The target was the type I-A CRISPR-associated protein Csa5 from the TACK group.

Target sequence: MTSREILEEVKKVAKFLGFFTEARIYGPIDKLAKPFTYNDVVSALNDALRQAKVLVETSHEENISGRTLRVIEASRGRKLKAPYIPGSEDLERFLELCSEDLKYAREAALLSFTYAYSYRITPTKEEGGEL

Starting antibody Fv, with heavy (HC) and light (LC) chains each numbered sequentially: VH: EVQLQQSGPELVKPGASVKISCKTSGYNFNNHTIYWVKQSLGKSLEWIGGNDIGDGKITYKQFFKGKATLTVDKSSSTAYMELRSLTSEDSAVYYCARPRVLNPYGIKFWGQGTSVTVSS VL: DIVMTQSQKFMSTSVGDRVSVTCKSSQNLNNDLAWYQQKPGQSPKALIYSATSRHSGVPDHFTGSGSGTDFTLTISNVQSADLAEYFCQQTLQLPLTFGGGTKLEIK

In silico complex, binder last:
């Protein structure tokens, strides 16, 4: 795989993990940021997938600002967009990368912070108030 | 590219032993399991056992305990299966296989197979 | 041990037809079911995982369906290259167990 192809695989997982960062579900993020073994990475992703599937099952659709969004209730009554869940082949490719070098797990966890805000339903003042 | 390259065909006499090799490339050998599967003429595929290379755990289907021995050489990324006390019932094609990561009971990659013929 | 049953040993079809290969499990698998294709003289090739998902590079005329105990592999617009034996496998637990296989013949 080229460096560009590797980055695209890492980004897909980082986008998924961004939900957990925004939802303040830090267990999977913490394990991926400092993995001791490859099995820590596999366990963390499996845990995240299980949690995401449950959250999607309990989600509902709302019409917000003219768009239909799948919504979940997070802690403290916050509403978030449903998690993006990568396809199984994308996750398997990411795990193959992590098997070669654990740094890719750390990179996905760190990059998740740049995707976290995309799960917010209420736009910031800058996003919703101007122009 | 993931590849599982098996040793060549074996023609052996009853009572002998054979050792089949499975050389892997294109992935980290130490982080995955290698399964072994038997395919006899007129019969389905049978799982023989597996060697989880990372933790050294070896599992066998009960029928194959005492018949098959699974070993590895980590330095050459090669898995081995030895079959002992061969009979005509052991004549088959034998595959090594590597499972999926997300479900380790599903097979993603297959070796090309090694034909073993036990002749009287 | 989980018993996997493919009731049809042989199926005959023509190019362009649609054929369905069935597989039944002695236990509930949820989605933990795989399909393999074995062409004459070749090793098995992974087709379907998790009952319905195609492996990378598998043509979209292969479709997996079903859950629980009853599973189907459907081959639409059958081609001569689809001449093969098809096996299901439960992916729930050890020991790994396979169906008896279904040989697809092309007229």
């Amino acid at each position: 795989m080229t460096s560009r192809e590797i980055l695209e695989e890492v980004k897909k997982v980082a986008k998924f993990l961004g939900f957990f960062t925004e939802a303040r579900i830090y267990g999977p993020i913490d394990k991926l940021a400092k993995p001791f073994t490859y099995n820590d990475v596999v366990s963390a992703l499996n845990d995240a997938l299980r949690q995401a599937k449950v959250l999607v099952e309990t989600s509902h659709e709302e019409n917000i600002s003219g768009r239909t969004l799948r919504v979940i209730e997070a802690s403290r009554g916050r509403k978030l967009k449903a998690p993006y869940i990568p396809g199984s082949e994308d996750l398997e490719r990411f795990l193959e990368l992590c098997s070669e070098d654990l740094k890719y797990a750390r990179e996905a966890a760190l990059l998740s912070f740049t995707y976290a805000y995309s799960y917010r339903i209420t736009p910031t003042k800058e996003e919703g108030g101007e122009l | 590219e993931v590849q599982l390259q098996q040793s060549g065909p074996e023609l052996v006499k009853p009572g002998a032993s054979v050792k089949i090799s499975c050389k892997t490339s294109g992935y980290n050998f130490n982080n995955h399991t290698i399964y072994w599967v038997k395919q006899s003429l007129g019969k389905s595929l049978e799982w023989i056992g597996g060697n989880d290379i990372g933790d050294g755990k070896i599992t066998y289907k009960q029928f194959f305990k005492g018949k098959a021995t699974l070993t590895v050489d980590k330095s050459s990324s090669t898995a081995y299966m030895e079959l002992r006390s061969l009979t005509s019932e052991d004549s088959a094609v034998y595959y090594c296989a590597r499972p999926r990561v997300l479900n380790p009971y599903g097979i993603k990659f297959w070796g090309q197979g090694t034909s073993v013929t036990v002749s009287s | 041990d989980i018993v996997m049953t493919q009731s049809q040993k042989f199926m005959s079809t023509s190019v362009g037809d649609r054929v369905s290969v069935t597989c039944k499990s002695s236990q509930n698998l949820n989605n933990d079911l795989a399909w393999y294709q074995q062409k004459p003289g070749q090793s098995p090739k992974a087709l379907i995982y998790s009952a319905t998902s195609r492996h990378s590079g598998v043509p979209d005329h292969f479709t997996g369906s079903g859950s629980g105990t009853d599973f189907t592999l459907t081959i639409s617009n059958v081609q001569s290259a689809d001449l093969a034996e098809y096996f299901c496998q439960q992916t729930l637990q050890l020991p790994l167990t396979f169906g008896g296989g279904t040989k697809l013949e092309i007229k």

All structures and binding outcomes described here were computed, not measured.

## Variant 1

HC N28Y + HC R98P + HC L102V ranked far lower than the starting design, which remained the incumbent. Originally, HC Asn28 hydrogen-bonded to the backbone of target Ser99, HC Arg98 formed a salt bridge with target Glu96, and HC Leu102 lay against target Leu91, Glu92 and Leu95. The variant could not be placed reliably. Losing the charge and shortening the leucine, both in CDR-H3, were plausible but inseparable causes.

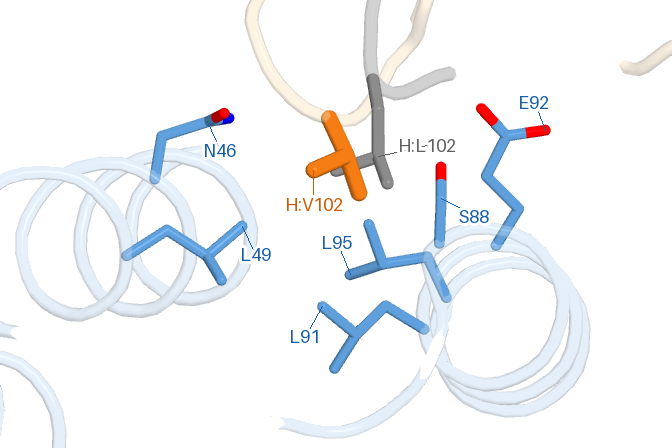
HC L102V is shown with the old side chain in gray, the new one in orange, and target residues, including Leu91, Glu92 and Leu95, in blue. Dashes in these pictures mark polar contacts in a single prediction; the text goes by what most predictions agree on, which may be fewer bonds.

## Variant 2

HC R100A + LC S53D was predicted to bind much more tightly and became the incumbent. HC Arg100 in CDR-H3 had hydrogen-bonded to target Ser88 and paired with Glu92, which alanine only grazed. Neighboring HC Val101 now packed against that glutamate, while LC position 53 in CDR-L2 made no lasting contact before or after. Removing a bulky side chain may have let the loop settle, but neither mutation was tested alone.

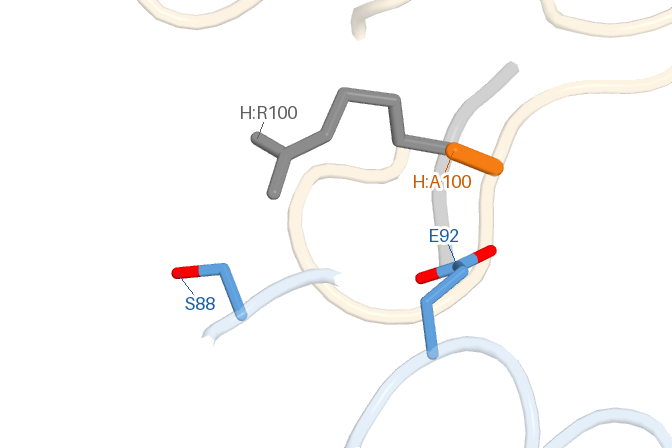
HC R100A is shown beside target Ser88 and Glu92.

## Variant 3

With HC G26L + HC R98Q, the modelled interaction became much weaker. HC Gly26 in CDR-H1 had only brushed target Glu100, whereas HC Arg98 had formed the salt bridge to target Glu96. No dependable binding arrangement emerged. Neutral glutamine cannot replace that charge pairing, a likely cost, although replacing the flexible glycine may also have mattered.

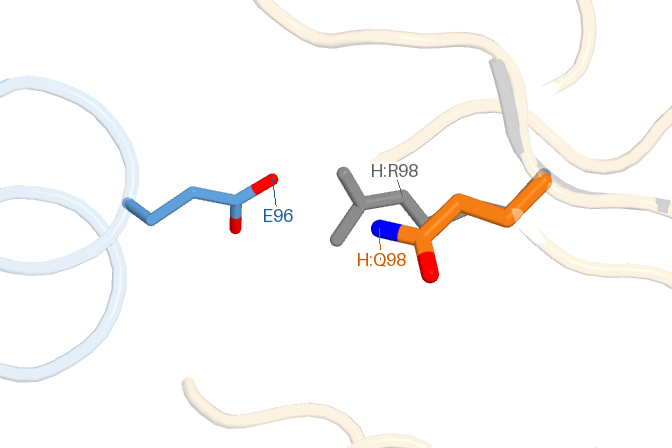
HC R98Q is superimposed on the earlier design's pose near target Glu96.

## Variant 4

HC Y27S + LC S56T ranked far below the incumbent. HC Tyr27 had hydrogen-bonded to target Glu100 through its own backbone, and LC Ser56 had scarcely reached target Glu89. The variant's placement was uncertain. Since serine can make the same backbone bond, the contacts did not explain the loss, though the aromatic ring may have supported the shape of CDR-H1.

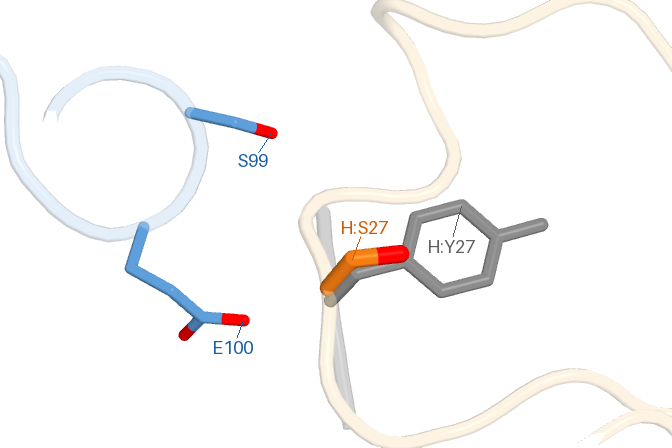
HC Y27S is overlaid on the earlier design's pose beside target Ser99 and Glu100.

## Variant 5

HC V101A + LC N31S + LC Y49K ranked higher, and all three mutations were carried forward. Framework residue LC Tyr49 had only skimmed target Ser88 and Glu89; lysine packed against the former and formed a salt bridge with the latter. HC Ala101 kept the backbone bond to target Glu92 and the packing on Leu95, but gave up valine's packing on Val42 and Glu92. LC position 31 still had no stable contact.

Nearby, LC Asp53 gained a hydrogen bond to target Ser88, and the HC Leu102 backbone gained one to target Asn46. HC Lys108 took up packing on target Glu92 as HC Leu102 lost it. A positive charge suited this acidic surface and plausibly helped, although its effect was not isolated.

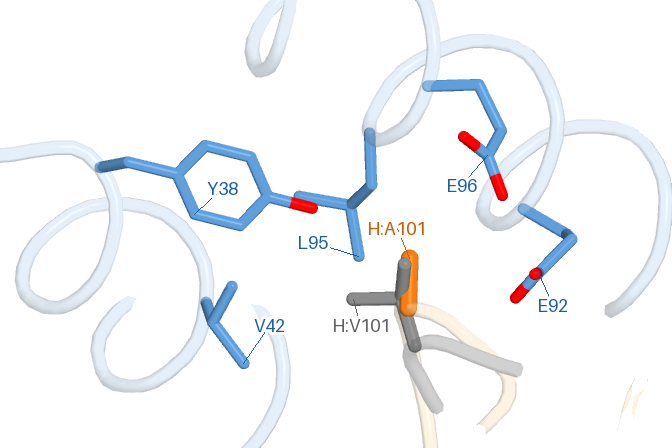
HC V101A is shown with target Tyr38, Val42, Glu92, Leu95 and Glu96.

## Variant 6

HC A100F + HC L102G was predicted to bind much more weakly. HC Leu102 had packed against target Ser88, Leu91 and Leu95, with backbone bonds to Asn46 and Glu92; glycine retained only a glancing contact with Leu95. HC Phe100 packed on target Glu92 and HC Ala101 on Glu96, but HC Asn31 lost its bond to the target Ser99 side chain, and LC packing on target Ser88 disappeared. Loss of the hydrophobic leucine probably outweighed the new packing.

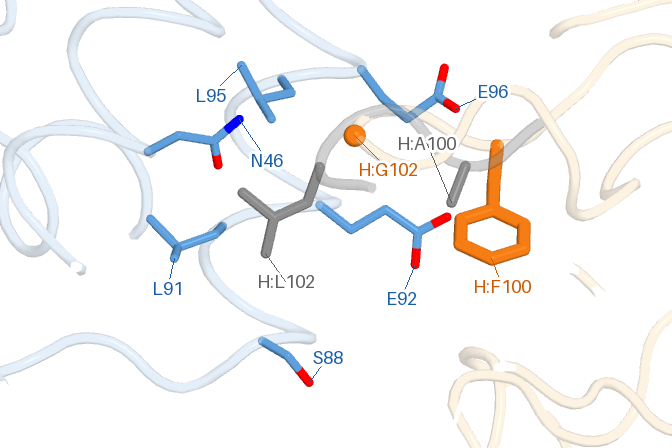
HC A100F + HC L102G is shown with target residues including Leu91, Glu92 and Leu95.

## Variant 7

The modelled interaction weakened sharply with HC A100E + HC L102A + LC R54Y. No reliable complex was obtained, leaving only the old contacts as a guide. Glutamate at HC position 100 may have been repelled by nearby target Glu92, and alanine at HC position 102 lacked leucine's reach toward target Leu91 and Leu95. LC Arg54 had made only marginal contact with target Glu89.

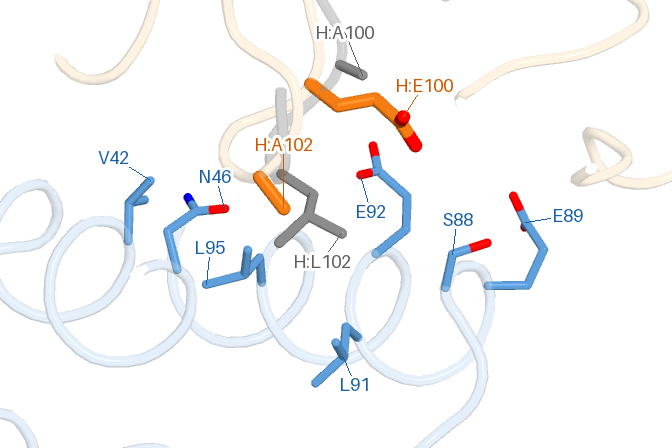
HC A100E + HC L102A is laid onto the earlier design's pose near target Leu91, Glu92 and Leu95.

## Variant 8

HC N31M + LC K49D ranked far lower. HC Asn31 in CDR-H1 had rested on target Tyr38 and hydrogen-bonded to the backbone and side chain of Ser99, bonds that methionine is poorly equipped to make. Aspartate reversed the charge with which LC Lys49 had paired with target Glu89. Either change could have been damaging, and the variant had no well-defined position on the target.

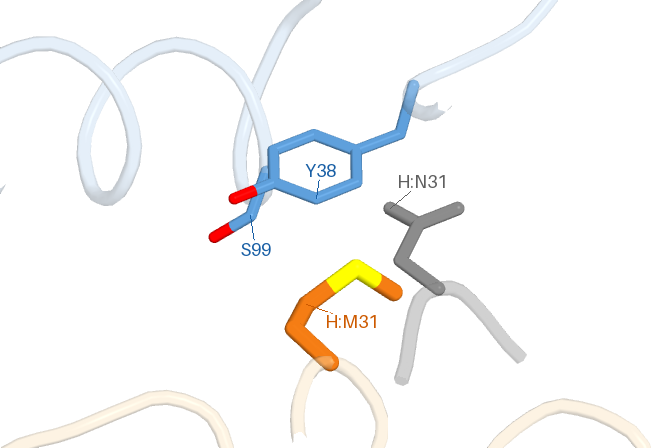
HC N31M is shown beside target Tyr38 and Ser99.

## Variant 9

Much weaker binding was predicted for HC G26T + HC A101N + HC K108Y. HC Lys108 in CDR-H3 had formed salt bridges with target Glu92 and Glu96, which tyrosine cannot do. Asparagine introduced a larger, polar group where HC Ala101 had met hydrophobic target Leu95, and HC Gly26 had sat at the interface edge by target Glu100. The lost charge and the polarity mismatch were both likely liabilities, but the new contacts could not be resolved.

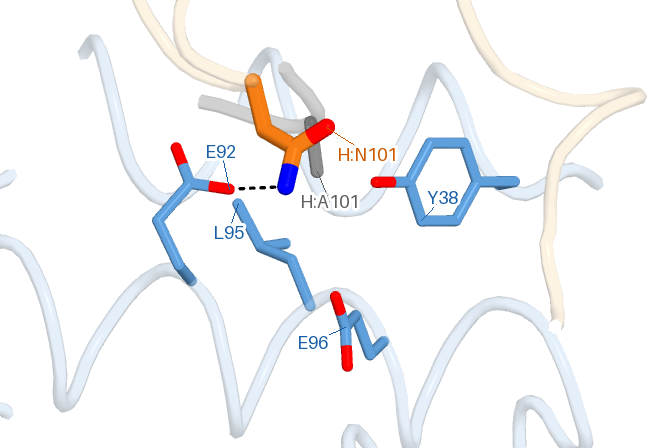
HC A101N is shown with target Tyr38, Glu92, Leu95 and Glu96.

## Variant 10

HC I53P + HC D55N ranked lower than the incumbent. Neither CDR-H2 position made steady contact with the target before or after. Nevertheless, HC Lys108 lost its packing on target Glu92 and its salt bridge with Glu96, and LC Lys49 no longer packed on target Ser88. The effect was presumably indirect, perhaps arising from proline's constraint on the backbone.

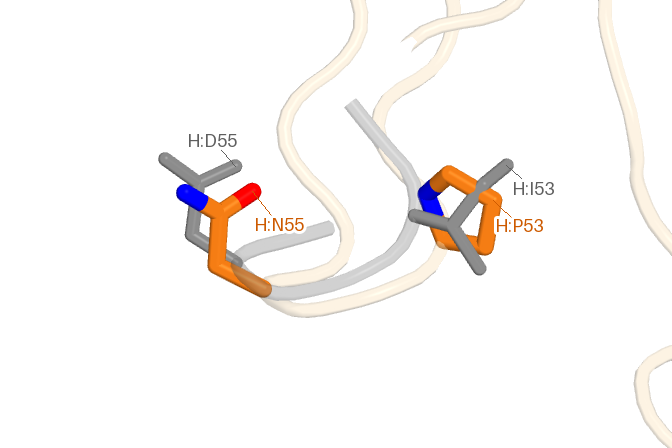
HC I53P + HC D55N is shown with no target residue close enough to draw.

## Variant 11

HC R98H + HC F109Y made the modelled interaction far weaker. HC Arg98 had paired with target Glu96, which HC Phe109 only just reached. Histidine is shorter than arginine and mostly uncharged at neutral pH, so loss of the salt bridge was the likelier cause. With no trustworthy placement for the variant, a role for the added tyrosine hydroxyl remained possible.

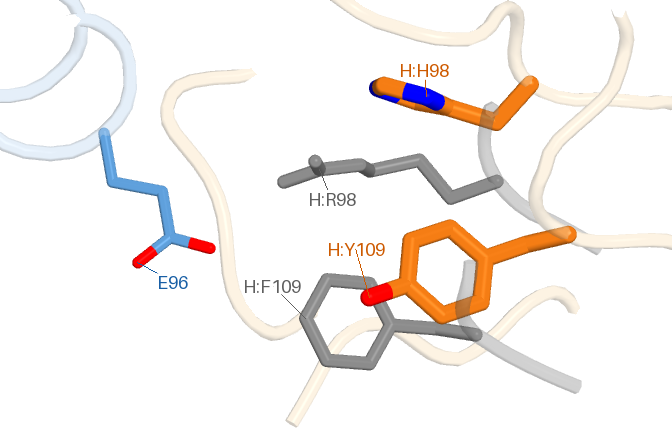
HC R98H + HC F109Y is shown beside target Glu96.

## Variant 12

HC N31H + HC L102R was predicted to bind far more weakly. HC His31 kept the packing on target Tyr38 and the bond to the Ser99 backbone, but packed against Ser99 instead of bonding to its side chain. HC Arg102 still lay against target Leu91 and Leu95 and hydrogen-bonded to Asn46, yet lacked leucine's backbone bonds to Asn46 and Glu92. HC Asn28 gained a backbone-to-backbone bond with target Ser99, while LC Lys49 lost its packing on target Ser88. The retained packing apparently could not make up for the altered hydrogen bonds.

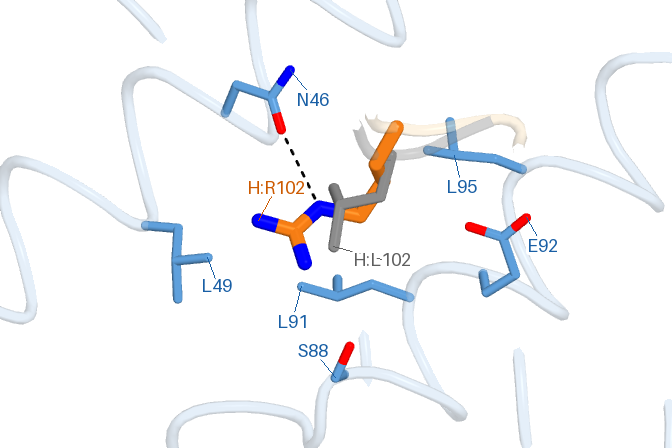
HC L102R is shown with target residues including Asn46, Leu91, Glu92 and Leu95.

## Variant 13

The modelled interaction grew stronger with HC T33N + HC D55N, which became the incumbent. Neither position, in CDR-H1 and CDR-H2 respectively, contacted the target consistently before or after, but the HC Asn28 backbone gained a hydrogen bond to target Glu100. A subtle adjustment of CDR-H1 may have been responsible. HC D55N had also appeared in lower-ranking variant 10, suggesting that its partner mutation mattered, but its own contribution remained unknown.

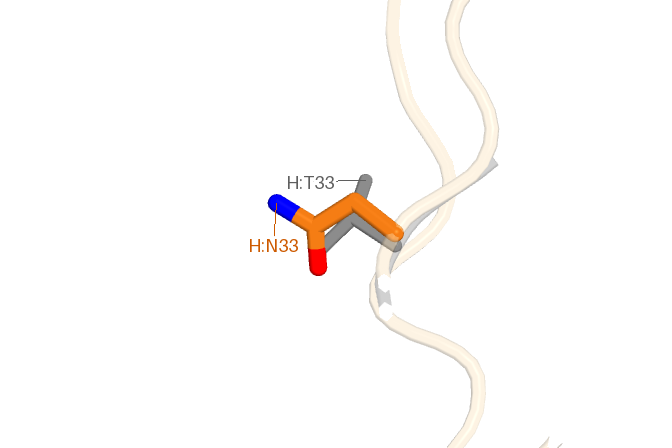
HC T33N is shown with no target residue near enough to include.

## Variant 14

HC Y27T + HC N28S ranked far lower. HC Asn28 had bonded to the target Ser99 backbone and to Glu100, which HC Tyr27 lightly touched. Both new residues instead hydrogen-bonded to target Glu96, and HC Ser28 also bonded to the target Ser99 side chain. HC His32 lost its packing on target Tyr38 and its bond to Ser99, and HC Lys108 lost its packing on target Glu92. New contacts from HC Lys108 and LC Ser56 to target Glu89 seemingly did not offset this rearrangement around CDR-H1.

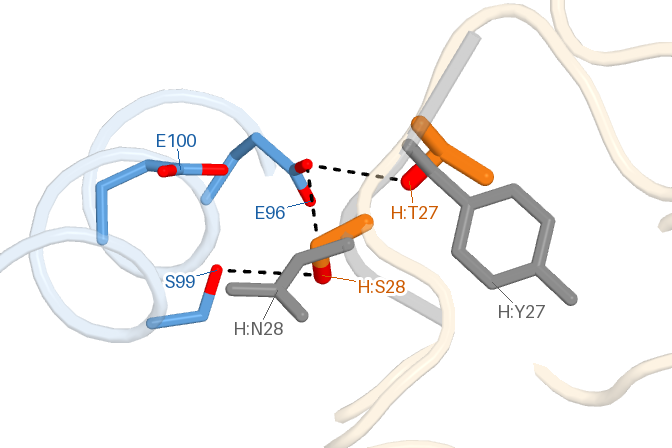
HC Y27T + HC N28S is shown near target Glu96, Ser99 and Glu100, with the old binder laid onto the new pose.

## Variant 15

For HC G26S + HC L102I + HC F109Y, predicted binding was much weaker. HC Ile102 packed against target Ser88 and Glu92 as well as Leu91 and Leu95, and kept the backbone bond to Glu92 but not to Asn46. The binder shifted, so that the backbones of HC Ala101 and HC Asn103 engaged target Asn46. HC Asn28 and HC Asn31 lost their bonds to the target Ser99 backbone, and HC Asn28 also released target Glu100. HC positions 26 and 109 lost their faint contacts. The extra packing appeared to come at the expense of CDR-H1, although no single mutation could be blamed.

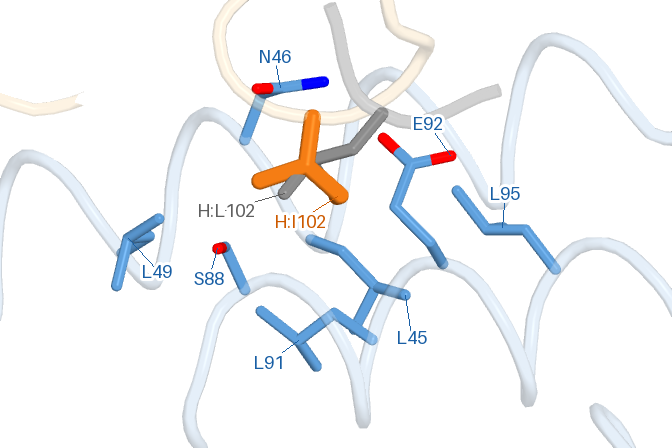
HC L102I is shown with target residues including Asn46, Ser88, Leu91, Glu92 and Leu95.

## Variant 16

HC R98K + HC L102P ranked far below the incumbent. Lysine preserved the charge of HC Arg98, though with less reach toward target Glu96. Proline lacks a backbone NH and restricts loop shape, so it probably disrupted the backbone bonding of HC Leu102 to target Asn46 and Glu92. The variant gave no reliable geometry with which to check this.

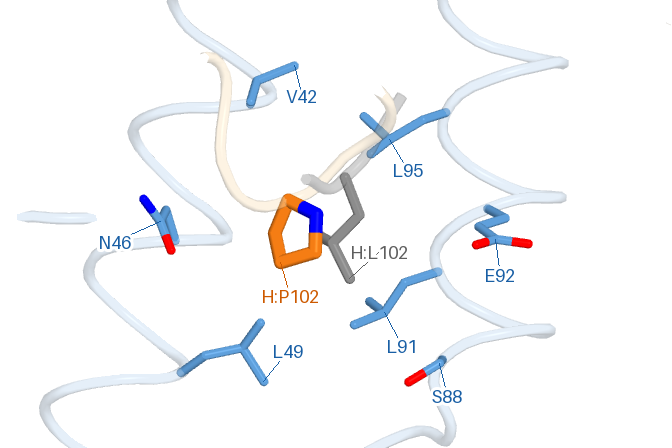
HC L102P is shown with target residues including Asn46, Leu91, Glu92 and Leu95.

## Variant 17

With HC A101L + HC G106L, the modelled interaction was much weaker. HC Ala101 had sat against target Leu95 with its backbone bonded to Glu92, while HC Gly106 had no regular target contact. The variant's orientation was uncertain. The added bulk may have crowded the interface or distorted CDR-H3, where glycine could permit a conformation unfavorable for leucine.

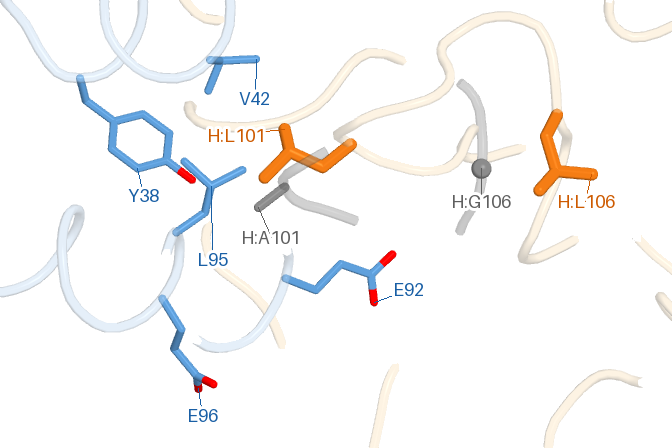
HC A101L + HC G106L is superimposed on the earlier design's pose near target Tyr38, Val42, Glu92, Leu95 and Glu96.

## Final design and target preferences

Variant 13 was the best design overall and ranked far higher than the start. It carried HC T33N + HC D55N + HC R100A + HC V101A + LC N31S + LC Y49K + LC S53D, and its interface was predicted with confidence.

Final sequence: VH: EVQLQQSGPELVKPGASVKISCKTSGYNFNNHNIYWVKQSLGKSLEWIGGNDIGNGKITYKQFFKGKATLTVDKSSSTAYMELRSLTSEDSAVYYCARPAALNPYGIKFWGQGTSVTVSS VL: DIVMTQSQKFMSTSVGDRVSVTCKSSQNLNSDLAWYQQKPGQSPKALIKSATDRHSGVPDHFTGSGSGTDFTLTISNVQSADLAEYFCQQTLQLPLTFGGGTKLEIK

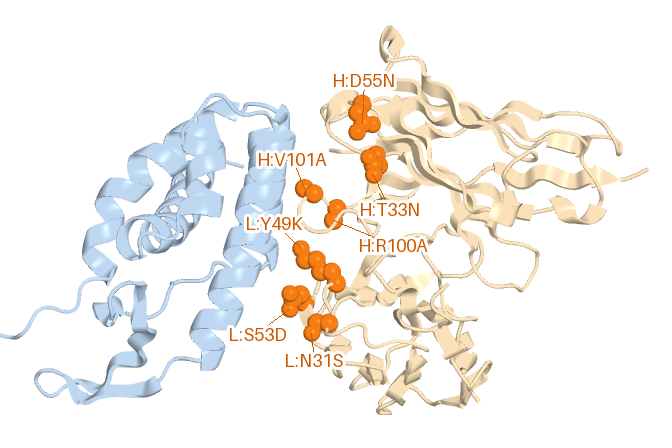
The final complex is shown with the target in pale blue, the binder in pale orange, and side chains that differ from the start as orange spheres.

On this helical site, the predictions favored positive side chains facing the target's glutamates: HC Arg98 for Glu96, HC Lys108 for Glu92 and Glu96, and LC Lys49 for Glu89. At the hydrophobic patch of target Leu91 and Leu95, they favored HC Leu102 preceded by small residues at HC positions 100 and 101, with the loop backbone bonding to target Asn46 and Glu92. Polar residues completed the interface, with HC Asn28, HC Asn31 and HC His32 gathered around target Tyr38, Ser99 and Glu100, and LC Asp53 bonded to target Ser88.

The predictions disfavored designs that removed or reversed those positive charges, replaced HC Leu102 even with isoleucine, put proline or extra bulk into CDR-H3, or altered HC positions 26 to 28 or 31. Because every variant combined mutations, these preferences for individual positions remained inferences.